# Reshaping a minibinder for a bacterial HAD family hydrolase

The target is a bacterial HAD family hydrolase.

Target sequence: MMITILRPGQEPLEFDFILIDFEGTLASDRRIHPKAKDKINLLSKRTKIYILTKGEKERVEEALRRVKAEIIYLREGEASKQKLDLLLNVGASRAVVVGNGIDDVPLMKEAGFRMAIIGKEGTSIELIQTADIVFTNIVDALDFLLKPLRQKATLGL

Starting binder: HPFSPEERRYIRRYVRRLRRAARAVKRIIKRALAEGVKSPRDKRRLRRLIRTYQVLQRLIKKLS

Here is the predicted structure of the unmutated complex.
Amino acid sequence: MMITILRPGQEPLEFDFILIDFEGTLASDRRIHPKAKDKINLLSKRTKIYILTKGEKERVEEALRRVKAEIIYLREGEASKQKLDLLLNVGASRAVVVGNGIDDVPLMKEAGFRMAIIGKEGTSIELIQTADIVFTNIVDALDFLLKPLRQKATLGL
Amino acid sequence: HPFSPEERRYIRRYVRRLRRAARAVKRIIKRALAEGVKSPRDKRRLRRLIRTYQVLQRLIKKLS
């Protein structure tokens, strides 16, 4: 139970876990694109997916209805440390991380594969510099994880 | 070895998405300047947006 990321001229990378930020990454204005939900559920057949959030339990559960992932509720003031602790506990080299904020820089530095989402409100330049690849929306990022052609194309650049 | 035609089509789509995002960020920058930048929070937001725009433009140039 794993996913692979293909790289031209190199051994495929293998991952058991995907850690996804909720605010500003998976959700925009507290809404999730239906296609993103579908793609998470496809990925969940082969990986364990964690969704990391500072949001209120009731609202987040409603937004993530039918999404096959474990929701991790972050305490205010401790989010960056909690994200990093989770990554290290699951095994950083076996995890893909998807984020958009400065709180994600420590997490990104340790992850096996690092994806940054550039949102309309901007994104930390430090995060972009740390990421292995950037996307402007979450659906394209999730598609990348599902589609070998896109992996070879963009990681060949 | 160079990209296949299918890979090139996807790369063009990827760059097109970067261009669209750059235009959206630029519109937000223009609106913020027109509304006025009064608070330290507004200044931090504007700085983040400008730096994001610059990175998008560099990526687009590199890939074009």

Every structure and outcome here is a computed prediction, untested at the bench.

## Along the binder's helices

Problem: Binder Leu59, in helix 2, grazes target Val134. Is predicted binding better or worse with L59E?

Solution: Far worse, and the starting design remains the incumbent. The mutant has no reliable pose, perhaps because a charge sits poorly beside greasy valine.

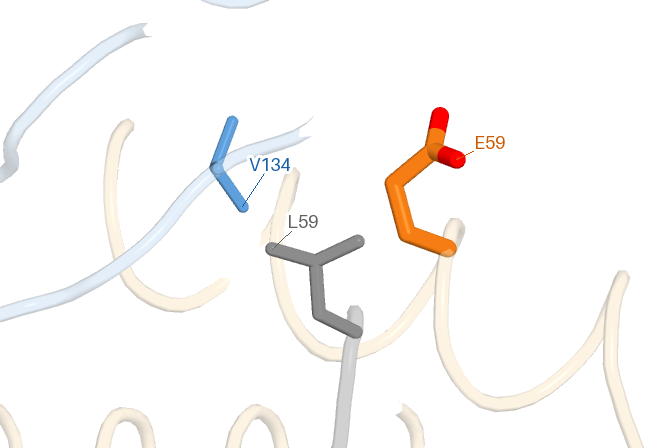
L59E beside target Val134, with the old side chain gray, the new one orange and target residues blue. Only one of the repeated predictions is pictured each time, with dashes for its possible hydrogen bonds; a bond that most other predictions lack is treated as absent in the text.

Problem: In helix 1, binder Arg13 sits near the like-charged target Arg150, while binder Arg17 packs against and salt-bridges target Asp140. Would R13N with R17K be expected to hold more firmly?

Solution: No, less firmly, so the incumbent stays. Lys17 keeps the salt bridge and Asn13 has no lasting contact. Easing the repulsion ought to help, so the contacts leave this loss unexplained.

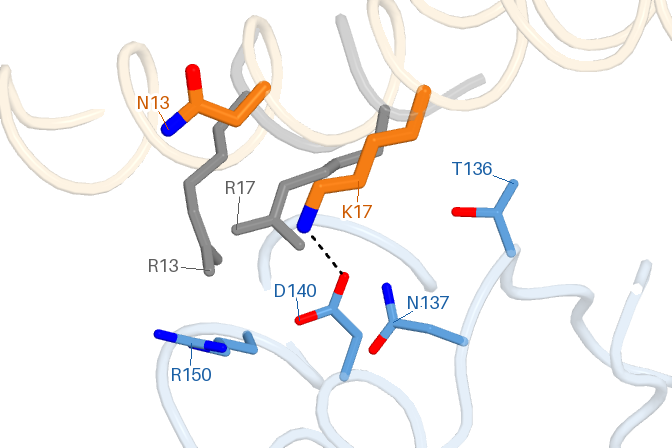
R13N and R17K with target Thr136, Asn137, Asp140 and Arg150.

Problem: Binder Ile11 rests on target Ala153 and Leu157. Binder Thr52 lies against target Gly122 and hydrogen-bonds to the backbone of target Thr123. Is I11F with T52L a predicted improvement?

Solution: No, a large step backward, and both swaps are dropped. No dependable pose emerges. Either new shape might fit badly, but their effects cannot be separated.

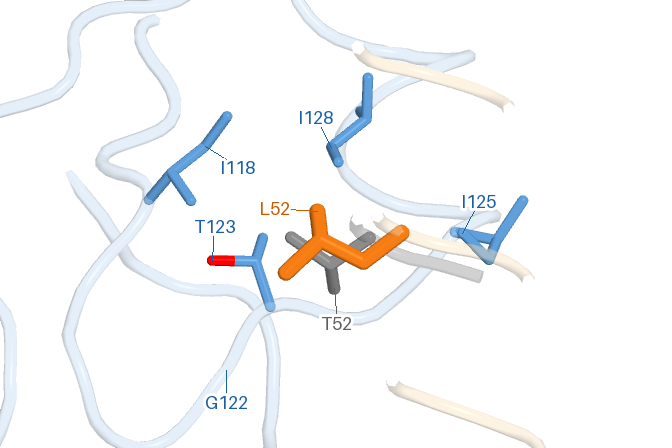
T52L with target Ile118, Gly122, Thr123, Ile125 and Ile128.

Problem: Binder Arg17 pairs with target Asp140, and binder Ile28 leans on target Lys120. Is modelled binding better or worse with R17P and I28V?

Solution: Far worse, with no trustworthy pose, so the incumbent stands. Proline probably disrupts helix 1, though the smaller Val28 may contribute.

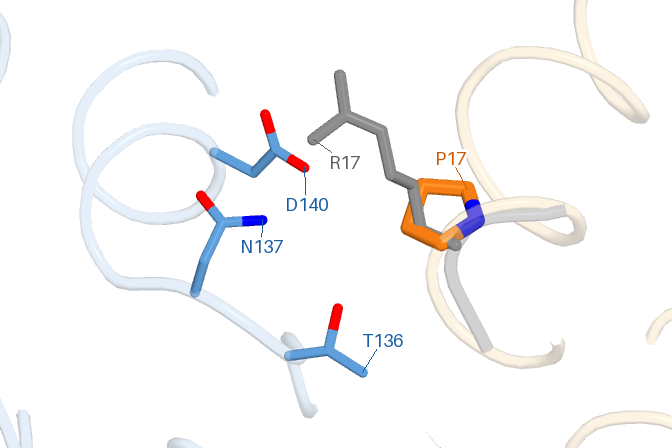
R17P laid onto the incumbent's pose, near target Thr136, Asn137 and Asp140.

## The opening loop and its neighbors

Problem: Binder Phe3, in the opening loop, covers target Ala153, Gly156 and Leu157, while binder Thr52 meets target Gly122 and Thr123. Would F3R with T52I give a firmer predicted hold?

Solution: Yes, and this mutant becomes the incumbent. Arg3 hydrogen-bonds to the backbone of target Ala153, and Ile52 packs against target Ile128. Binder Tyr10 and Tyr14 lose target Thr154, and binder Ile11 loses target Leu157. Isoleucine keeps threonine's branched shape while adding a greasy surface, which plausibly suits this spot, but neither swap is tested alone.

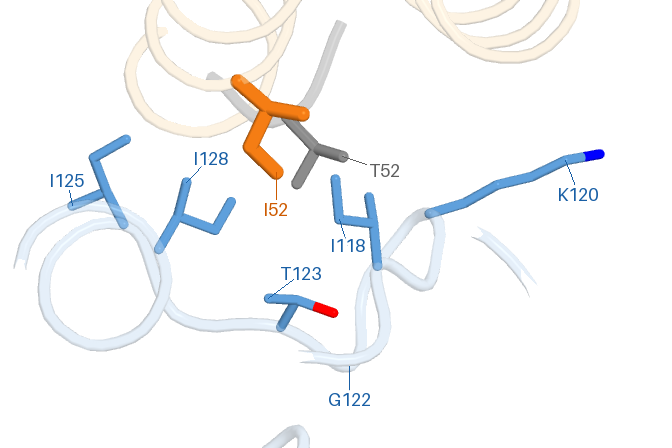
T52I with target Ile118, Gly122, Thr123, Ile125 and Ile128.

Problem: Binder Glu7, early in helix 1, lies against target Leu149 and Ala153. Is E7R predicted to improve on the incumbent?

Solution: No, it is a big setback and is discarded. The mutant finds no convincing pose. Arginine may be too long here, or unwelcome near target Lys152.

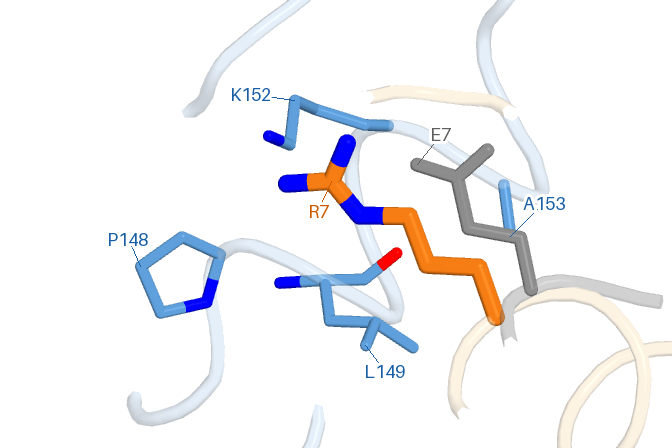
E7R laid onto the incumbent's pose, near target Pro148, Leu149, Lys152 and Ala153.

Problem: Binder Ile11 now touches target Ala153 and Thr154. Is computed binding better or worse with I11R?

Solution: Neither, so Ile11 stays. Arg11 hydrogen-bonds to the backbone of target Ala153. Binder Arg3 gains packing on that residue and backbone bonds to target Lys152 and Leu155, while binder Glu6 loses target Leu149. The gains and losses may simply cancel.

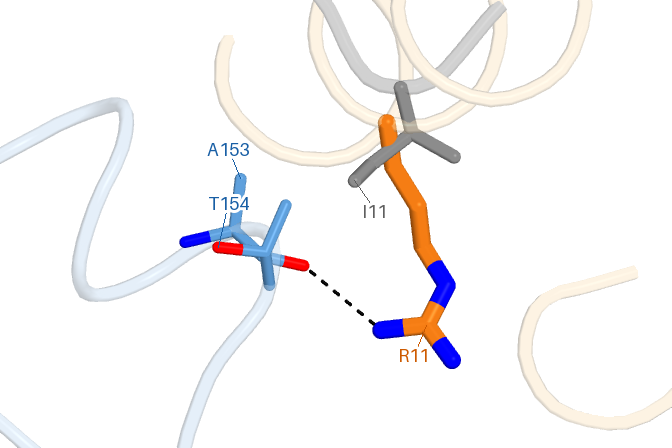
I11R with target Ala153 and Thr154.

## Charges and packing on both helices

Problem: Binder Arg45, in helix 2, forms a salt bridge with target Glu121. Would R45K be expected to hold more firmly?

Solution: No, about as firmly, and the incumbent stays. Lys45 makes no persistent contact, which suggests the bridge contributes little.

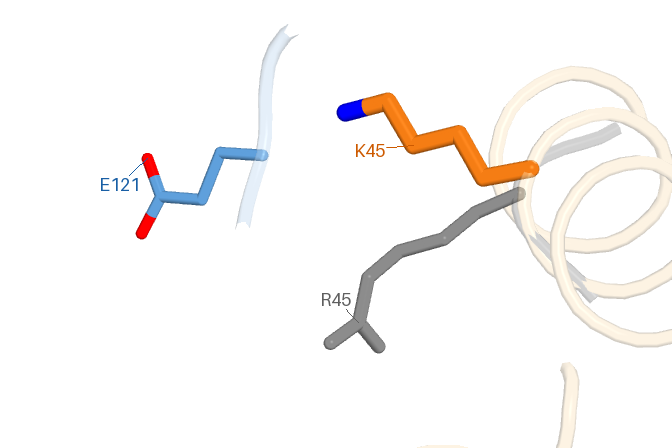
R45K with target Glu121.

Problem: Binder Tyr10 packs against target Arg150, and binder Val55 against target Ile128. Is Y10H with V55A a predicted improvement?

Solution: No, a large step backward, and neither is kept. The pose becomes uncertain. Both swaps shrink a packing side chain, so either or both could remove needed support.

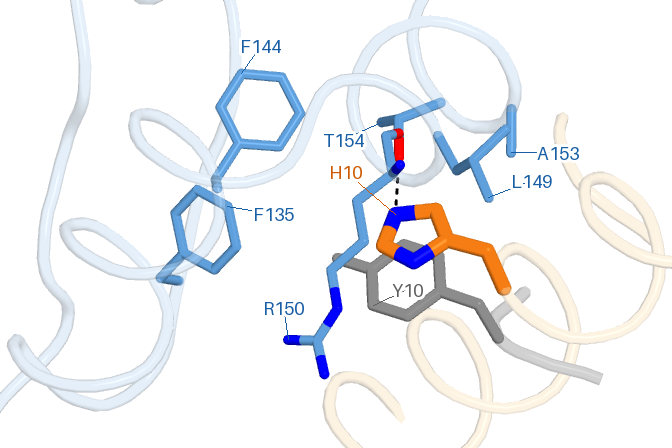
Y10H with target Phe135, Phe144, Leu149, Arg150, Ala153 and Thr154.

Problem: Binder Arg45 pairs with target Glu121, and binder Leu56 just brushes target Ile118. Is predicted binding better or worse with R45N and L56F?

Solution: Worse, so the incumbent stands. Asn45 has no stable contact, while Phe56 reaches target Ile118 and Ile128. Since R45K loses the bridge harmlessly, the bulky ring is the likelier cause, although it is not tested alone.

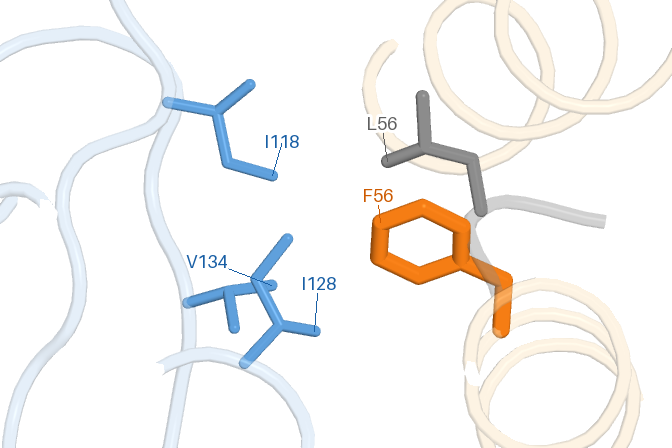
L56F with target Ile118, Ile128 and Val134.

Problem: Binder Arg17 salt-bridges target Asp140. Would R17G give a firmer modelled hold?

Solution: No, about the same, and Arg17 stays. Gly17 only skims target Thr136, so this bridge also looks dispensable. The R17P mutant's trouble therefore probably lies beyond the lost charge.

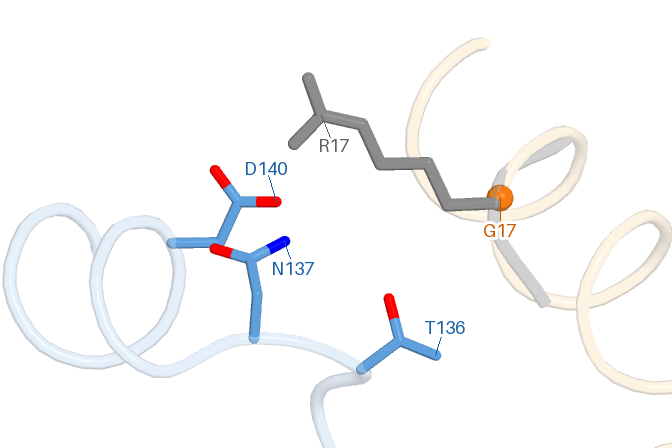
R17G with target Thr136, Asn137 and Asp140.

## Around target Leu149

Problem: Binder Glu6 rests on target Leu149. Is E6W predicted to improve on the incumbent?

Solution: No, it falls far behind and is dropped. Trp6 packs against target Leu149 and Arg150, but binder Glu7 loses target Leu149 and binder His1 loses target Pro8. The large ring seems to displace its neighbors.

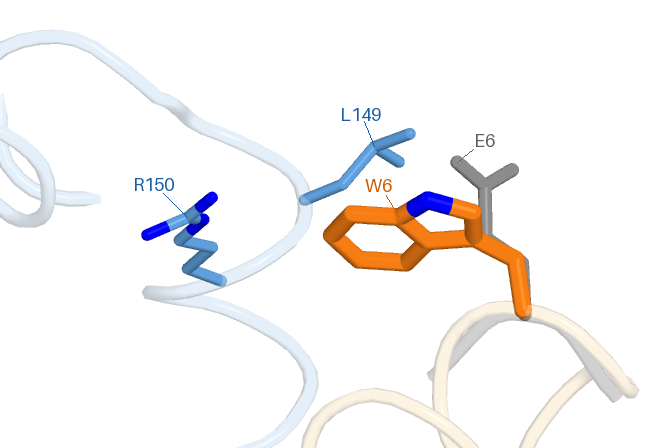
E6W with target Leu149 and Arg150.

Problem: Starting again from binder Glu6 on target Leu149, is computed binding better or worse with E6R?

Solution: Neither, and Glu6 stays. Arg6 keeps the same contact, so a slender, flexible side chain appears to matter more here than its charge.

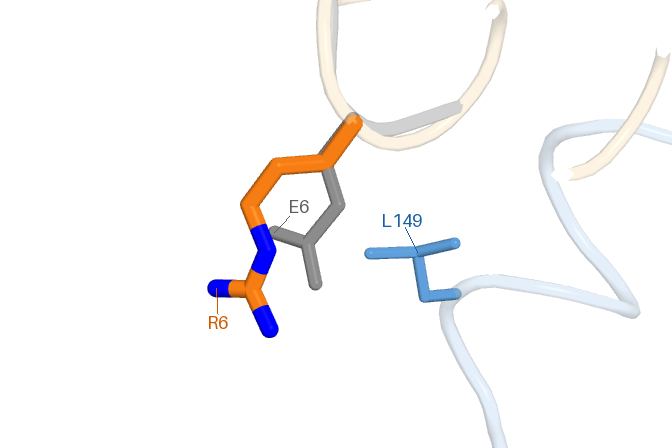
E6R with target Leu149.

## The target's Glu121 to Ile125 stretch and Ala153

Problem: Binder Arg45 bridges to target Glu121, and binder Arg51 lies against target Ile125. Would R45E with R51G be expected to hold more firmly?

Solution: Yes, more firmly, making this mutant the incumbent. Glu45 has no regular partner and Gly51 scarcely meets target Ile125. The contacts do not explain the gain, and neither swap can claim it alone.

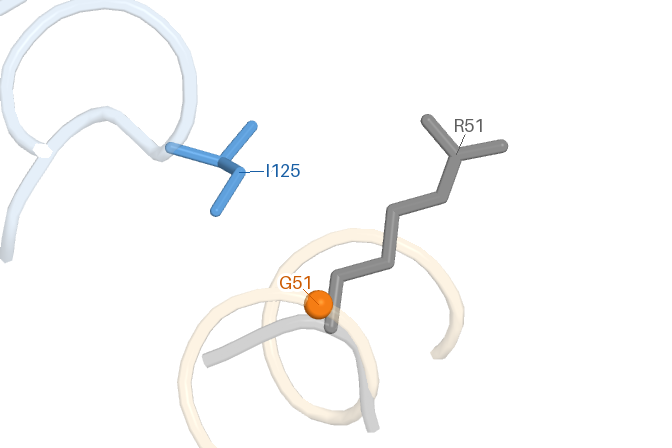
R51G with target Ile125.

Problem: Binder Glu7 packs against target Leu149 and Ala153. Is E7D a predicted improvement?

Solution: No, a large step backward, so Glu7 stays. No reliable pose remains. Aspartate keeps the charge but is shorter and less suited to helices. Together with E7R, this suggests that charge alone is not enough and glutamate's reach matters.

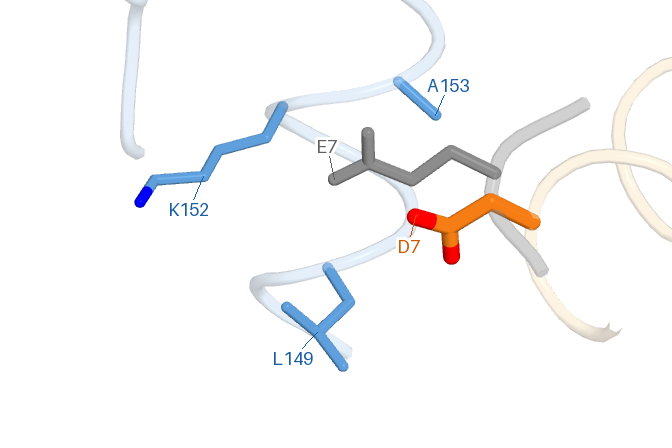
E7D with target Leu149, Lys152 and Ala153.

Problem: Binder Arg48 hydrogen-bonds to the backbone of target Thr123. Is predicted binding better or worse with R48N?

Solution: Better, and the swap is kept. Asn48 retains that bond, adds one to the backbone of target Ile125 and packs against that residue. Its short amide can both donate and accept hydrogen bonds, which likely suits this exposed backbone.

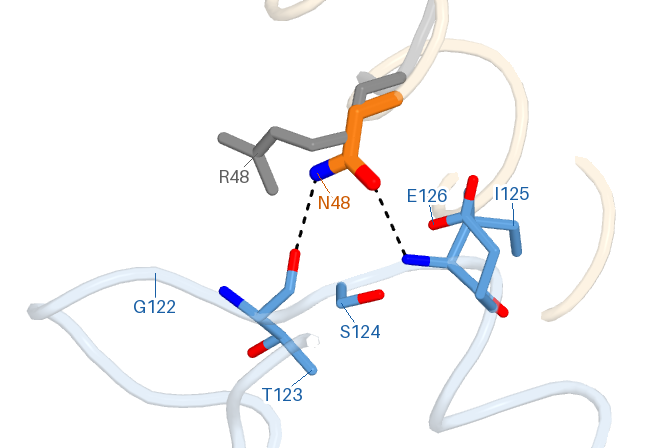
R48N with target Gly122, Thr123, Ser124, Ile125 and Glu126.

## What this target wants

The best design carries F3R, R45E, R48N, R51G and T52I. It is predicted to bind far better than the starting design, with a confidently modelled interface.

Final binder: HPRSPEERRYIRRYVRRLRRAARAVKRIIKRALAEGVKSPRDKRELRNLIGIYQVLQRLIKKLS

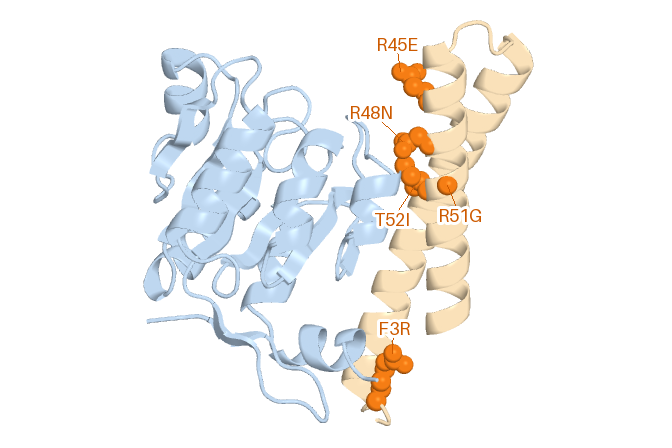
The whole final complex, with the target pale blue, the binder pale orange and side chains that differ from the start as orange spheres.

On binder helix 1, the predictions favor Glu7 against target Leu149 and Ala153, with a slender side chain of either charge at position 6. The best design also keeps binder Tyr10 on target Arg150 and binder Tyr14 on target Phe135 and the backbone of target Val134, though neither is tested alone. Binder Arg3 reaches the backbone of target Ala153.

On binder helix 2, they favor a short amide at position 48 for the backbone of target Thr123 and Ile125. Medium-sized greasy side chains, binder Ile52, Val55 and Leu56, cover the patch around target Ile118 and Ile128, although the evidence for these comes from paired swaps. The salt bridges from binder positions 17 and 45 appear optional.

The predictions argue against glutamate at binder position 59, tryptophan at 6, and arginine or aspartate at 7. Proline within helix 1 and phenylalanine at 56 are also suspect, but each appears only alongside another swap.